# Interface chemistry of a minibinder against a water stress and hypersensitive response protein

The starting design is a 65-residue minibinder that rests two helices and a strand against its target, a water stress and hypersensitive response domain-containing protein from Pseudomonadota.

Target: MTRAILTTLLLCLLAGCATLNPNYEEPTVALTSFRALPSESMAPSFEVGLRIINPNPEALSLEGIVYTISLEGREVVKGVGKDFPVIEGYSQEDVLLTASVQLLSGLRLIGDLARAENPSLRYEFKAKLDLSGLYPSIRIIEEGDFNLSGSPR

Starting design: SSKNAIELIILMILTAAVAAILGIDVEFEFDANDDHDEDKMEKQIEKMRDLLKKLLKKLKKKQSQ

Predicted complex (target, then binder):
């Protein structure tokens, strides 16, 4: 009995808090603003406004976000954000992030797009949310595709 | 929806990158308020698709010269 309880406690500690919530739902992100920053850098930069929605009862305390956007298997955008407010349970916060284009990957992708007749893009958005304290990071992956012709909508 | 937002971000980034290669300064903004207008986002996506297509045609023409 005592050894089984101790073993169970050790496994729970190793699994972390996120795995102990069977009703856990990943935070969602909505675009609130987007602004191209003035040119003259060798790689274009952007300010991206995101709304982070915490659907869980526990507060979300972020130390940082690192994110990438890959197009056709190439990482073309990288960005970071820090100094976030605490996002209370069942609440949302708007944050501003900076993003930059990875020049070599971007140039190759743009060349491929210019040659395609009906270009379709497979994308992958990855984010790593670093939590305050000794909690595991949250990893969000969104993927899909779209075409540039605007059909069939 | 989150997919429409991601698509719009990608389109704006690609458009600005192509414009930078062409040496054209572009300044555009997108602001969503609290009204959650999906039709507004889809309209903006279509505008950005059209702009990106135009810039890609310019890029292709410049490279062939």
């Amino acid at each position: 009995m005592t050894r089984a309880i101790l073993t169970t406690l050790l496994l729970c500690l190793l699994a972390g808090c996120a795995t102990l919530n069977p009703n856990y739902e990943e935070p969602t992100v909505a675009l609130t603003s987007f602004r191209a920053l003035p040119s003259e850098s060798m790689a274009p930069s952007f300010e991206v406004g995101l709304r982070i929605i915490n659907p869980n009862p526990e507060a979300l305390s972020l130390e940082g976000i690192v994110y990438t956007i890959s197009l056709e298997g190439r990482e073309v955008v990288k960005g970071v954000g820090k100094d976030f407010p605490v996002i209370e349970g069942y609440s949302q916060e708007d944050v501003l992030l900076t993003a930059s284009v990875q020049l070599l990957s971007g140039l190759r992708l743009i060349g491929d797009l210019a040659r395609a007749e009906n270009p379709s893009l497979r994308y992958e958005f990855k984010a790593k949310l670093d939590l305050s304290g000794l909690y595991p990071s949250i990893r969000i992956i969104e993927e899909g595709d779209f075409n540039l012709s605007g059909s069939p909508r | 929806s989150s997919k429409n937002a991601i698509e719009l971000i990608i389109l704006m980034i690609l458009t600005a990158a192509v414009a930078a290669i062409l040496g054209i300064d572009v300044e555009f903004e997108f602001d969503a308020n609290d009204d959650h207008d999906e039709d507004k986002m889809e309209k903006q996506i279509e505008k950005m698709r059209d702009l990106l297509k135009k810039l890609l045609k310019k890029l292709k023409k410049k490279q062939s010269q």

The first helix lies along a hydrophobic surface that includes target Leu31, Phe34, Phe46, Ile110 and Phe146. The strand runs beside target Leu31 to Phe34, and the second helix reaches target Leu113, Ala114 and Asn147 to Gly150.

All structures and effects on binding come from computational prediction rather than measurement. Each trial edits the parent, the best design so far, and only edits from an improved variant are carried forward.

## 1. Ile6→His

Binder Ile6 contacts target Tyr123 and Glu142. Once histidine replaces it, predicted affinity is higher. His6 keeps both neighbours, adds target Phe125 and hydrogen-bonds to Glu142, suggesting that a polar ring suits this aromatic and acidic site. The edit is carried forward.

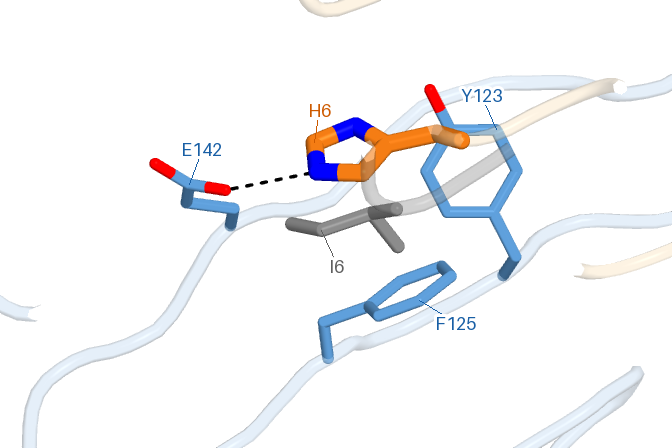
Ile6→His, with the old side chain gray, the new one orange, and target Tyr123, Phe125 and Glu142 blue. The close-ups each come from a single predicted structure, whose polar contacts are dashed; only those that persist from model to model count as bonds in the text.

## 2. Ile10→Met + Ala16→Val + Val18→Phe

Binder Ile10 contacts target Leu71, Tyr123, Phe125 and Phe146; Ala16 meets target Pro44 and Phe46, and Val18 target Ile110. The variant shows much poorer predicted binding. Met10 trades Leu71 and Phe125 for target Ile69, Val16 moves to target Phe34, and Phe18 keeps Ile110. Binder His6 and Ile9 also lose Phe125, so added bulk may unseat the helix.

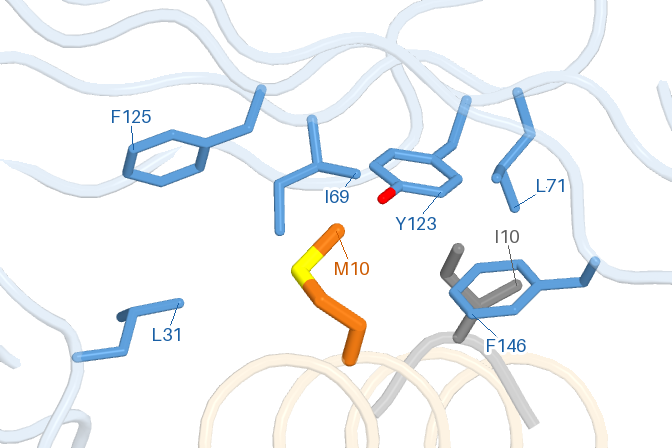
Ile10→Met with target Ile69, Leu71, Tyr123 and Phe146.

## 3. His6→Met + Ile9→Val

Binder His6 hydrogen-bonds to target Glu142, while Ile9 touches target Leu31, Phe34 and Phe125. Carrying both edits, the binder is predicted to bind worse than the parent. Met6 loses Glu142 and Val9 loses Phe125. The missing hydrogen bond is a plausible cause, though it is not isolated.

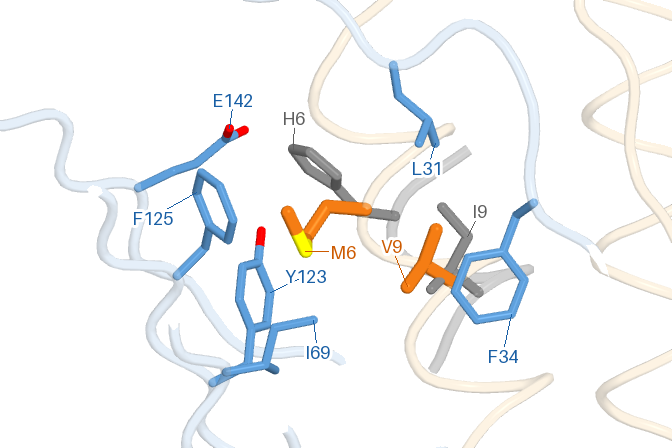
His6→Met + Ile9→Val with target Phe34, Phe125 and Glu142.

## 4. Ile10→Val + Ala16→Ser

Binder Ile10 sits among target Leu71 and nearby aromatics, and Ala16 against target Pro44 and Phe46. With these edits in place, expected affinity is about unchanged. Both positions keep their partners, so the methyl group removed at position 10 appears dispensable.

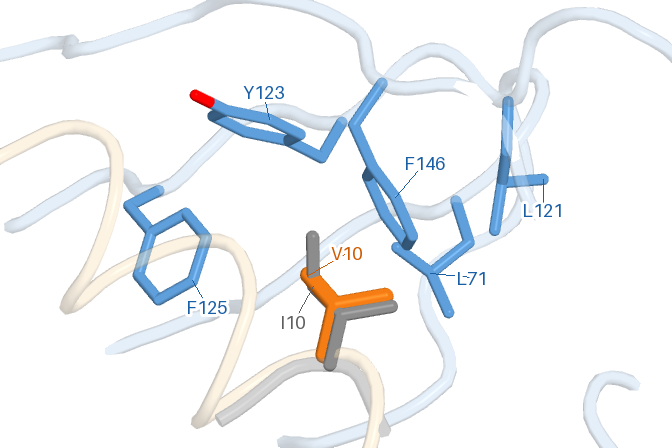
Ile10→Val with target Leu71, Tyr123, Phe125 and Phe146.

## 5. Leu11→Ser + Leu56→Arg

Binder Leu11 covers target Phe146, and Leu56 target Leu113 and Ala114. The variant shows poorer modelled binding. Ser11 scarcely reaches Phe146, and Arg56 exchanges packing for a hydrogen bond to the Leu113 backbone, which probably cannot repay the lost hydrophobic contact.

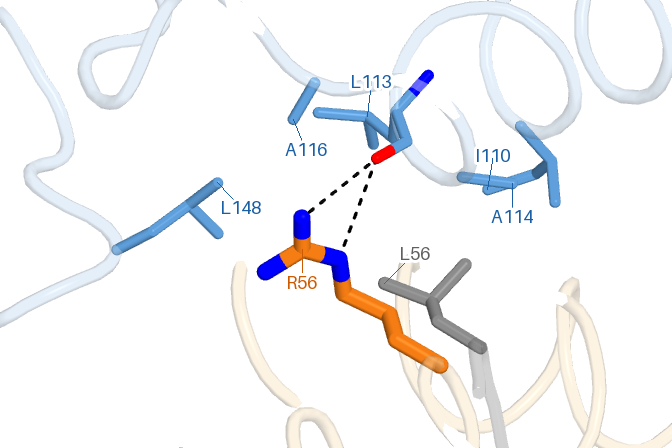
Leu56→Arg with target Leu113 and Ala114.

## 6. Ile9→Leu + Glu29→Arg + Asp31→Ala

Binder Ile9 contacts target Leu31, Phe34 and Phe125; Glu29 lies against target Arg35, and Asp31 grazes target Thr32 and Ser33. So edited, the binder is predicted to bind worse than the parent. Leu9 swaps Leu31 for target Ile69, and Ala31 remains peripheral. Arg29 brings positive charge close to Arg35, so repulsion may contribute.

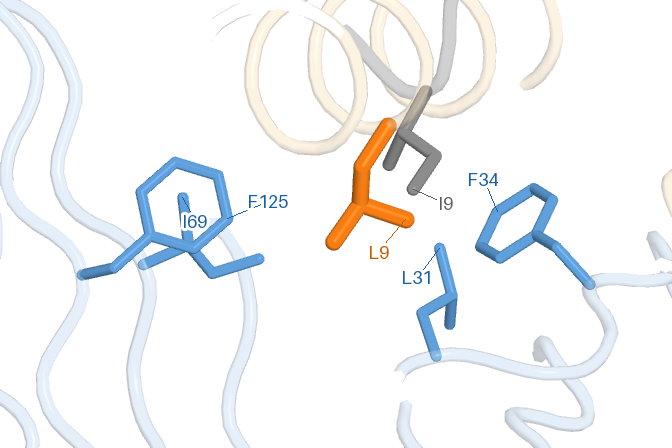
Ile9→Leu with target Leu31, Phe34, Ile69 and Phe125.

## 7. Phe30→Tyr

Binder Phe30 rests on target Ser33 and Phe34, pairing backbones with the latter. Once tyrosine is present, computed affinity is essentially unchanged. Tyr30 preserves these interactions and adds target Leu31, so the site seems to accommodate the hydroxyl without rewarding it.

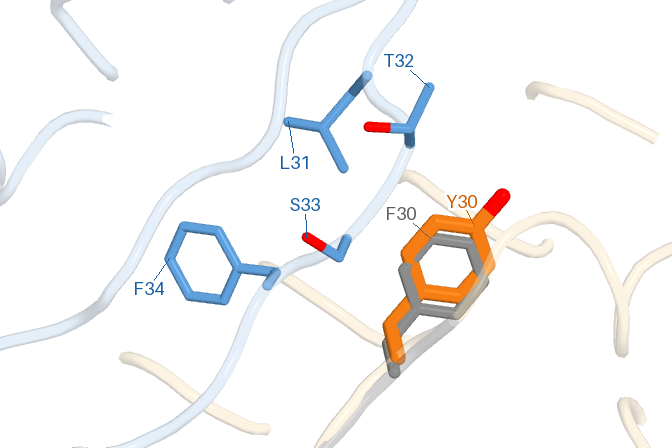
Phe30→Tyr with target Leu31 to Phe34.

## 8. Ile9→Met + Phe28→Tyr + Lys60→Met

Binder Ile9 touches target Leu31, Phe34 and Phe125; Phe28 pairs backbones with target Ala36, and Lys60 brushes target Ala114. The variant shows weaker predicted binding. Met9 adds target Val48, Tyr67 and Ile69, and Met60 settles against Ala114, but Tyr28 loses the backbone hydrogen bond. Disturbed strand pairing may outweigh the extra packing.

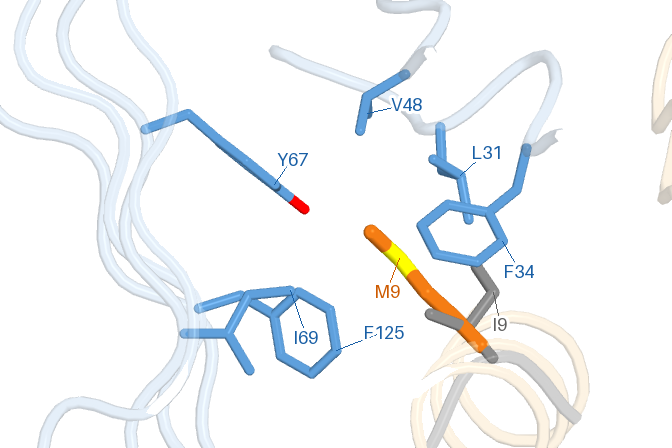
Ile9→Met with target Val48, Tyr67 and Ile69.

## 9. Ile10→Leu + Leu14→Tyr + Ala16→Met

Binder Ile10 and Leu14 share target Leu71, Leu14 also meets target Leu113, and Ala16 faces target Pro44 and Phe46. Carrying these edits, the binder is expected to bind far worse than the parent. Leu10 and Tyr14 both lose Leu71, although Tyr14 gains neighbours including target Leu121 and Phe146, and Met16 adds target Ala36. The larger side chains may prevent close seating.

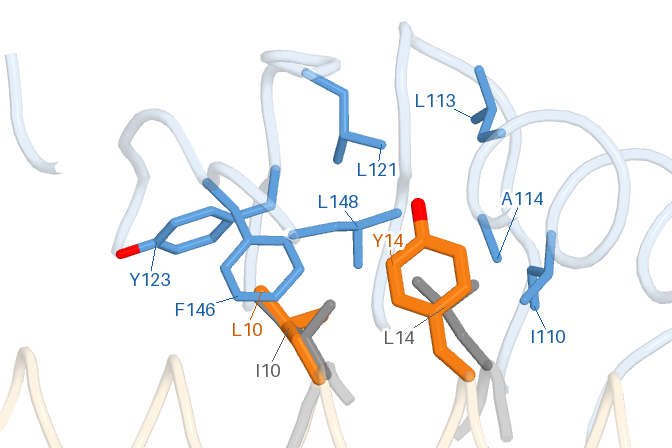
Ile10→Leu + Leu14→Tyr with target Leu113, Leu121 and Phe146.

## 10. Ile9→Leu + Phe30→Gln + Ala32→Leu

Binder Ile9 and Phe30 both contact target Phe34, and Ala32 pairs backbones with target Thr32. After these edits, predicted affinity stays about level. Leu9 retains the old partners, Gln30 keeps only its backbone bond, and Leu32 adds target Leu31 and Ser33. That gain may offset the losses, which include the binder His6 hydrogen bond.

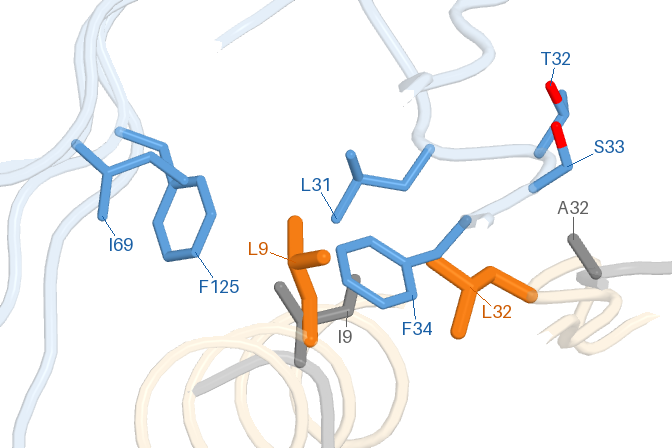
Ile9→Leu + Ala32→Leu with target Leu31 to Phe34.

## 11. Glu7→Phe + Ile21→Trp + Phe30→Ile

Binder Glu7 touches target Phe146, Ile21 target Leu107 and Ile110, and Phe30 target Ser33 and Phe34. The variant shows far poorer computed binding. Phe7 adds target Pro152, Trp21 gains no partner, and Ile30 loses Ser33. Binder Leu11 loses Phe146, perhaps crowded out by Phe7, but any of the edits could be responsible.

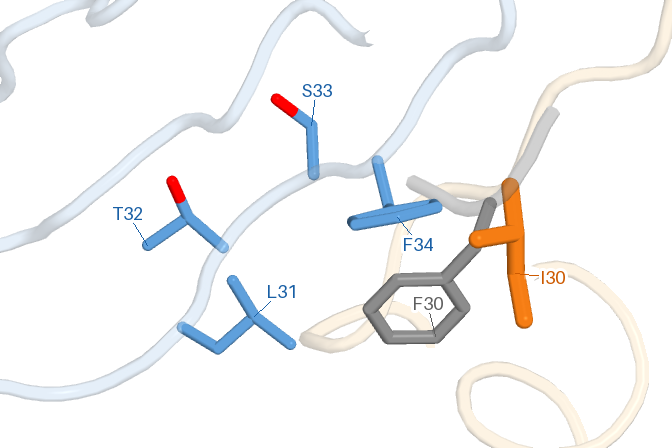
Phe30→Ile with target Ser33 and Phe34.

## 12. Met12→Leu + Phe30→His

Binder Met12 and Phe30 both lean on target Phe34. With both replaced, the binder is predicted to bind worse than the parent. Leu12 makes only glancing contact, and His30 has no stable partner, even through its backbone. Uncovering Phe34 is a likely cost.

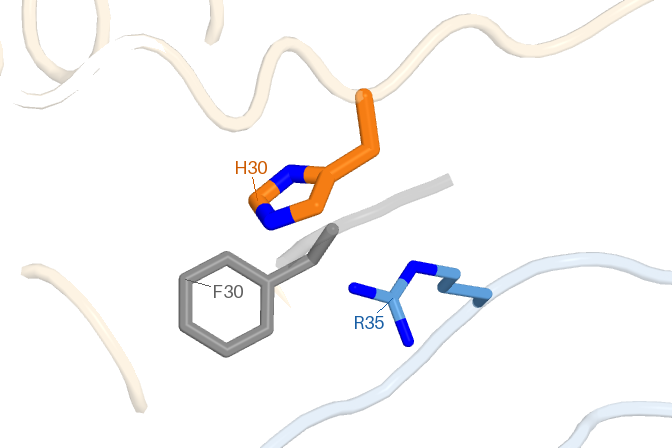
Phe30→His near target Arg35, with the old binder superimposed on the new pose.

## 13. Glu7→Gln + Ile9→Val + Met12→Ile

Binder Glu7 contacts target Phe146, while Ile9 and Met12 share target Phe34. Once these edits are in the sequence, predicted affinity is much lower. The binder shifts: Gln7 hydrogen-bonds to target Tyr123, Val9 retains only target Leu31, and Ile12 meets Leu31 and Phe34. Binder Ile13 loses target Phe46, suggesting a poorer fit along the helix.

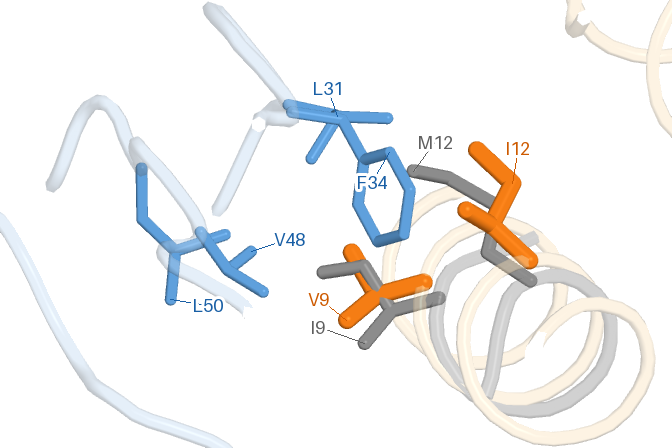
Ile9→Val + Met12→Ile near target Leu31 and Phe34, with the old binder superimposed on the new pose.

## 14. Glu7→Arg + Val18→Asp

Binder Glu7 lies against target Phe146, and Val18 against target Ile110. The variant shows better predicted binding, and both edits are carried forward. Each new residue keeps the same partner, so the contacts do not explain the gain. Attraction between Arg7 and nearby target Asp145 is one possibility.

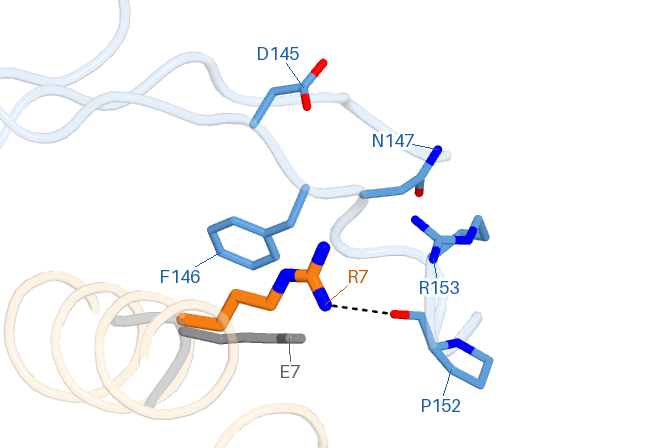
Glu7→Arg with target Asp145 and Phe146.

## 15. Phe28→Val + Gln63→Met

Binder Phe28 contacts target Ala36 and Phe46, whereas Gln63 has no lasting partner. Carrying both edits, the binder is expected to bind like the parent. Val28 nearly leaves Ala36, while Met63 reaches target Arg115. Loss and gain may cancel.

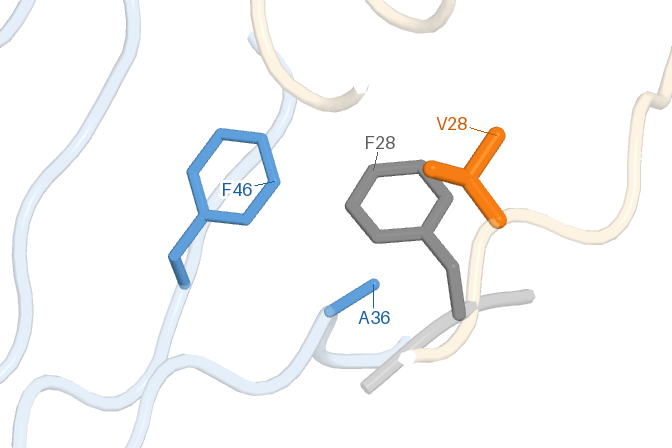
Phe28→Val with target Ala36 and Phe46.

## 16. Ala17→Leu

Binder Ala17 touches target Ile110. With leucine there, modelled affinity is about the same. Leu17 adds target Val101 and Gly106, suggesting that there is room here but little benefit in filling it.

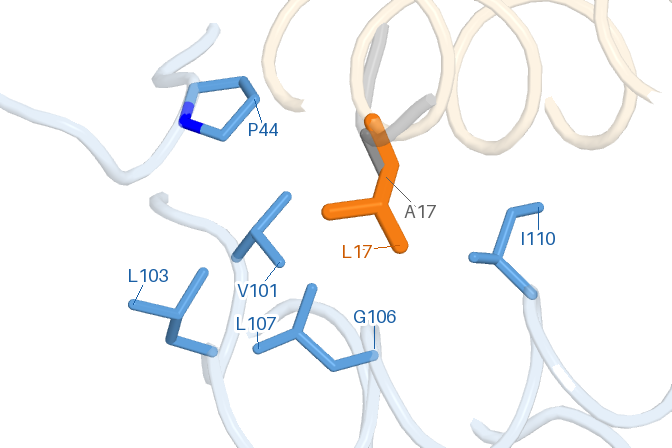
Ala17→Leu with target Val101, Gly106 and Ile110.

## 17. Arg7→Tyr + Arg49→His

Binder Arg7 contacts target Phe146; Arg49 touches target Gly150 and hydrogen-bonds to the target Leu148 backbone. The variant shows poorer predicted binding. His49 keeps that bond but moves onto target Leu148 and Ser149. Tyr7 adds target Pro152 while binder Leu11 loses Phe146, echoing trial 11 and suggesting that a ring at position 7 competes with Leu11.

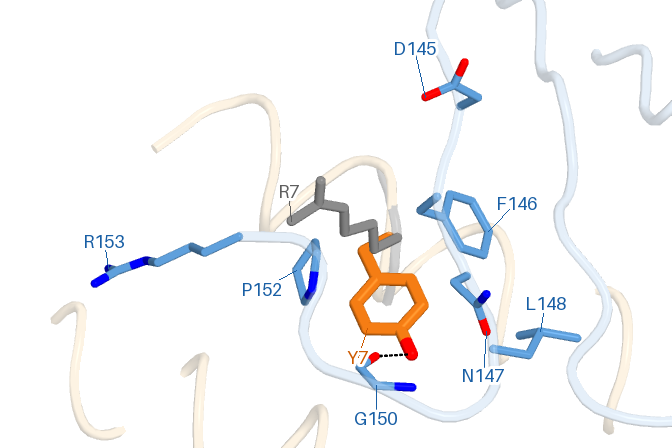
Arg7→Tyr with target Asp145, Phe146 and Pro152.

## 18. Ile9→Val + Ile10→Ala + Ala20→Phe

Binder Ile9 and Ile10 occupy the hydrophobic patch around target Phe125, and Ala20 touches target Pro44. Carrying these edits, the binder is predicted to bind better than the parent, and all three are kept. Val9 retains its partners, Ala10 keeps only target Phe146, and Phe20 spreads across target Met42, Ala43, Pro44 and Leu103. Binder Arg7 gains a hydrogen bond to the target Asp145 backbone as His6 loses its own to target Glu142. The new aromatic packing and slimmer helix face may act together.

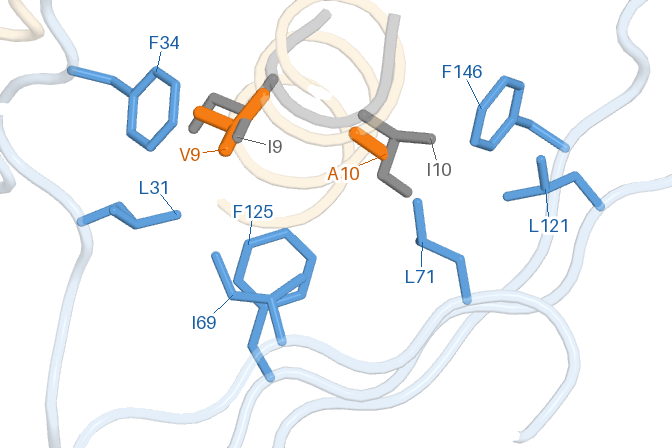
Ile9→Val + Ile10→Ala with target Leu31, Phe34, Phe125 and Phe146.

## 19. Phe30→Tyr + Lys53→Met

Binder Phe30 contacts target Ser33 and Phe34, and Lys53 hydrogen-bonds to the target Ser149 backbone. Once both are replaced, expected affinity hardly changes. Tyr30 adds target Thr32, while Met53 exchanges the bond for packing against target Pro119 and Leu148, apparently an even trade.

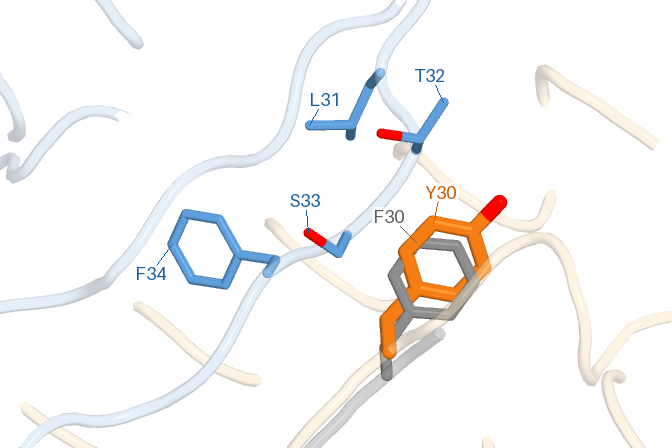
Phe30→Tyr with target Thr32, Ser33 and Phe34.

## What the target asks of a binder

The best design comes from trial 18 and is predicted to bind far better than the start. It carries Ile6→His + Glu7→Arg + Ile9→Val + Ile10→Ala + Val18→Asp + Ala20→Phe.

Final design: SSKNAHRLVALMILTAADAFILGIDVEFEFDANDDHDEDKMEKQIEKMRDLLKKLLKKLKKKQSQ

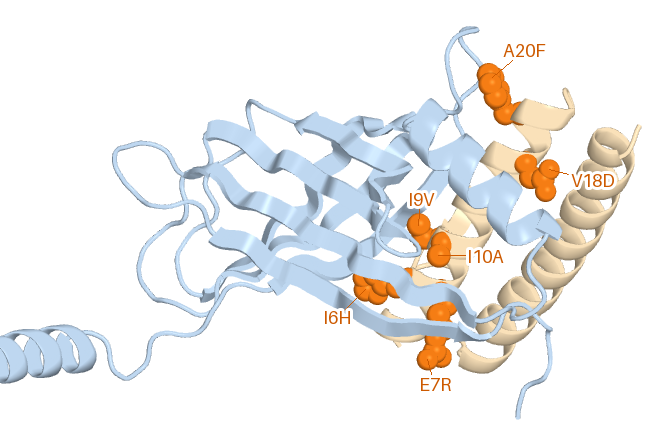
The final complex, with the target pale blue, the binder pale orange and side chains that differ from the start as orange spheres.

The predictions favor a first helix with histidine at 6, the only individually isolated gain, and arginine at 7, which arrives together with aspartate at 18. They favor compact side chains at 9, 10 and 16, accompanied by an aromatic at 20 facing the target Met42 to Pro44 loop. Binder Leu11, Met12, Ile13, Leu14 and Ile21 supply hydrophobic packing. Positions 28, 30 and 32 pair backbones with the target, with phenylalanine or tyrosine serving equally at 30. On the second helix, Leu56 adds packing while Arg49 and Lys53 reach the target backbone.

Although the evidence comes from combined edits, the predictions disfavor aromatics at binder position 7, extra bulk around 14 and 16, positive charge facing target Arg35, polar replacements at 11 and 56, and uncovering target Phe34. Additional contacts alone do not reliably improve predicted binding.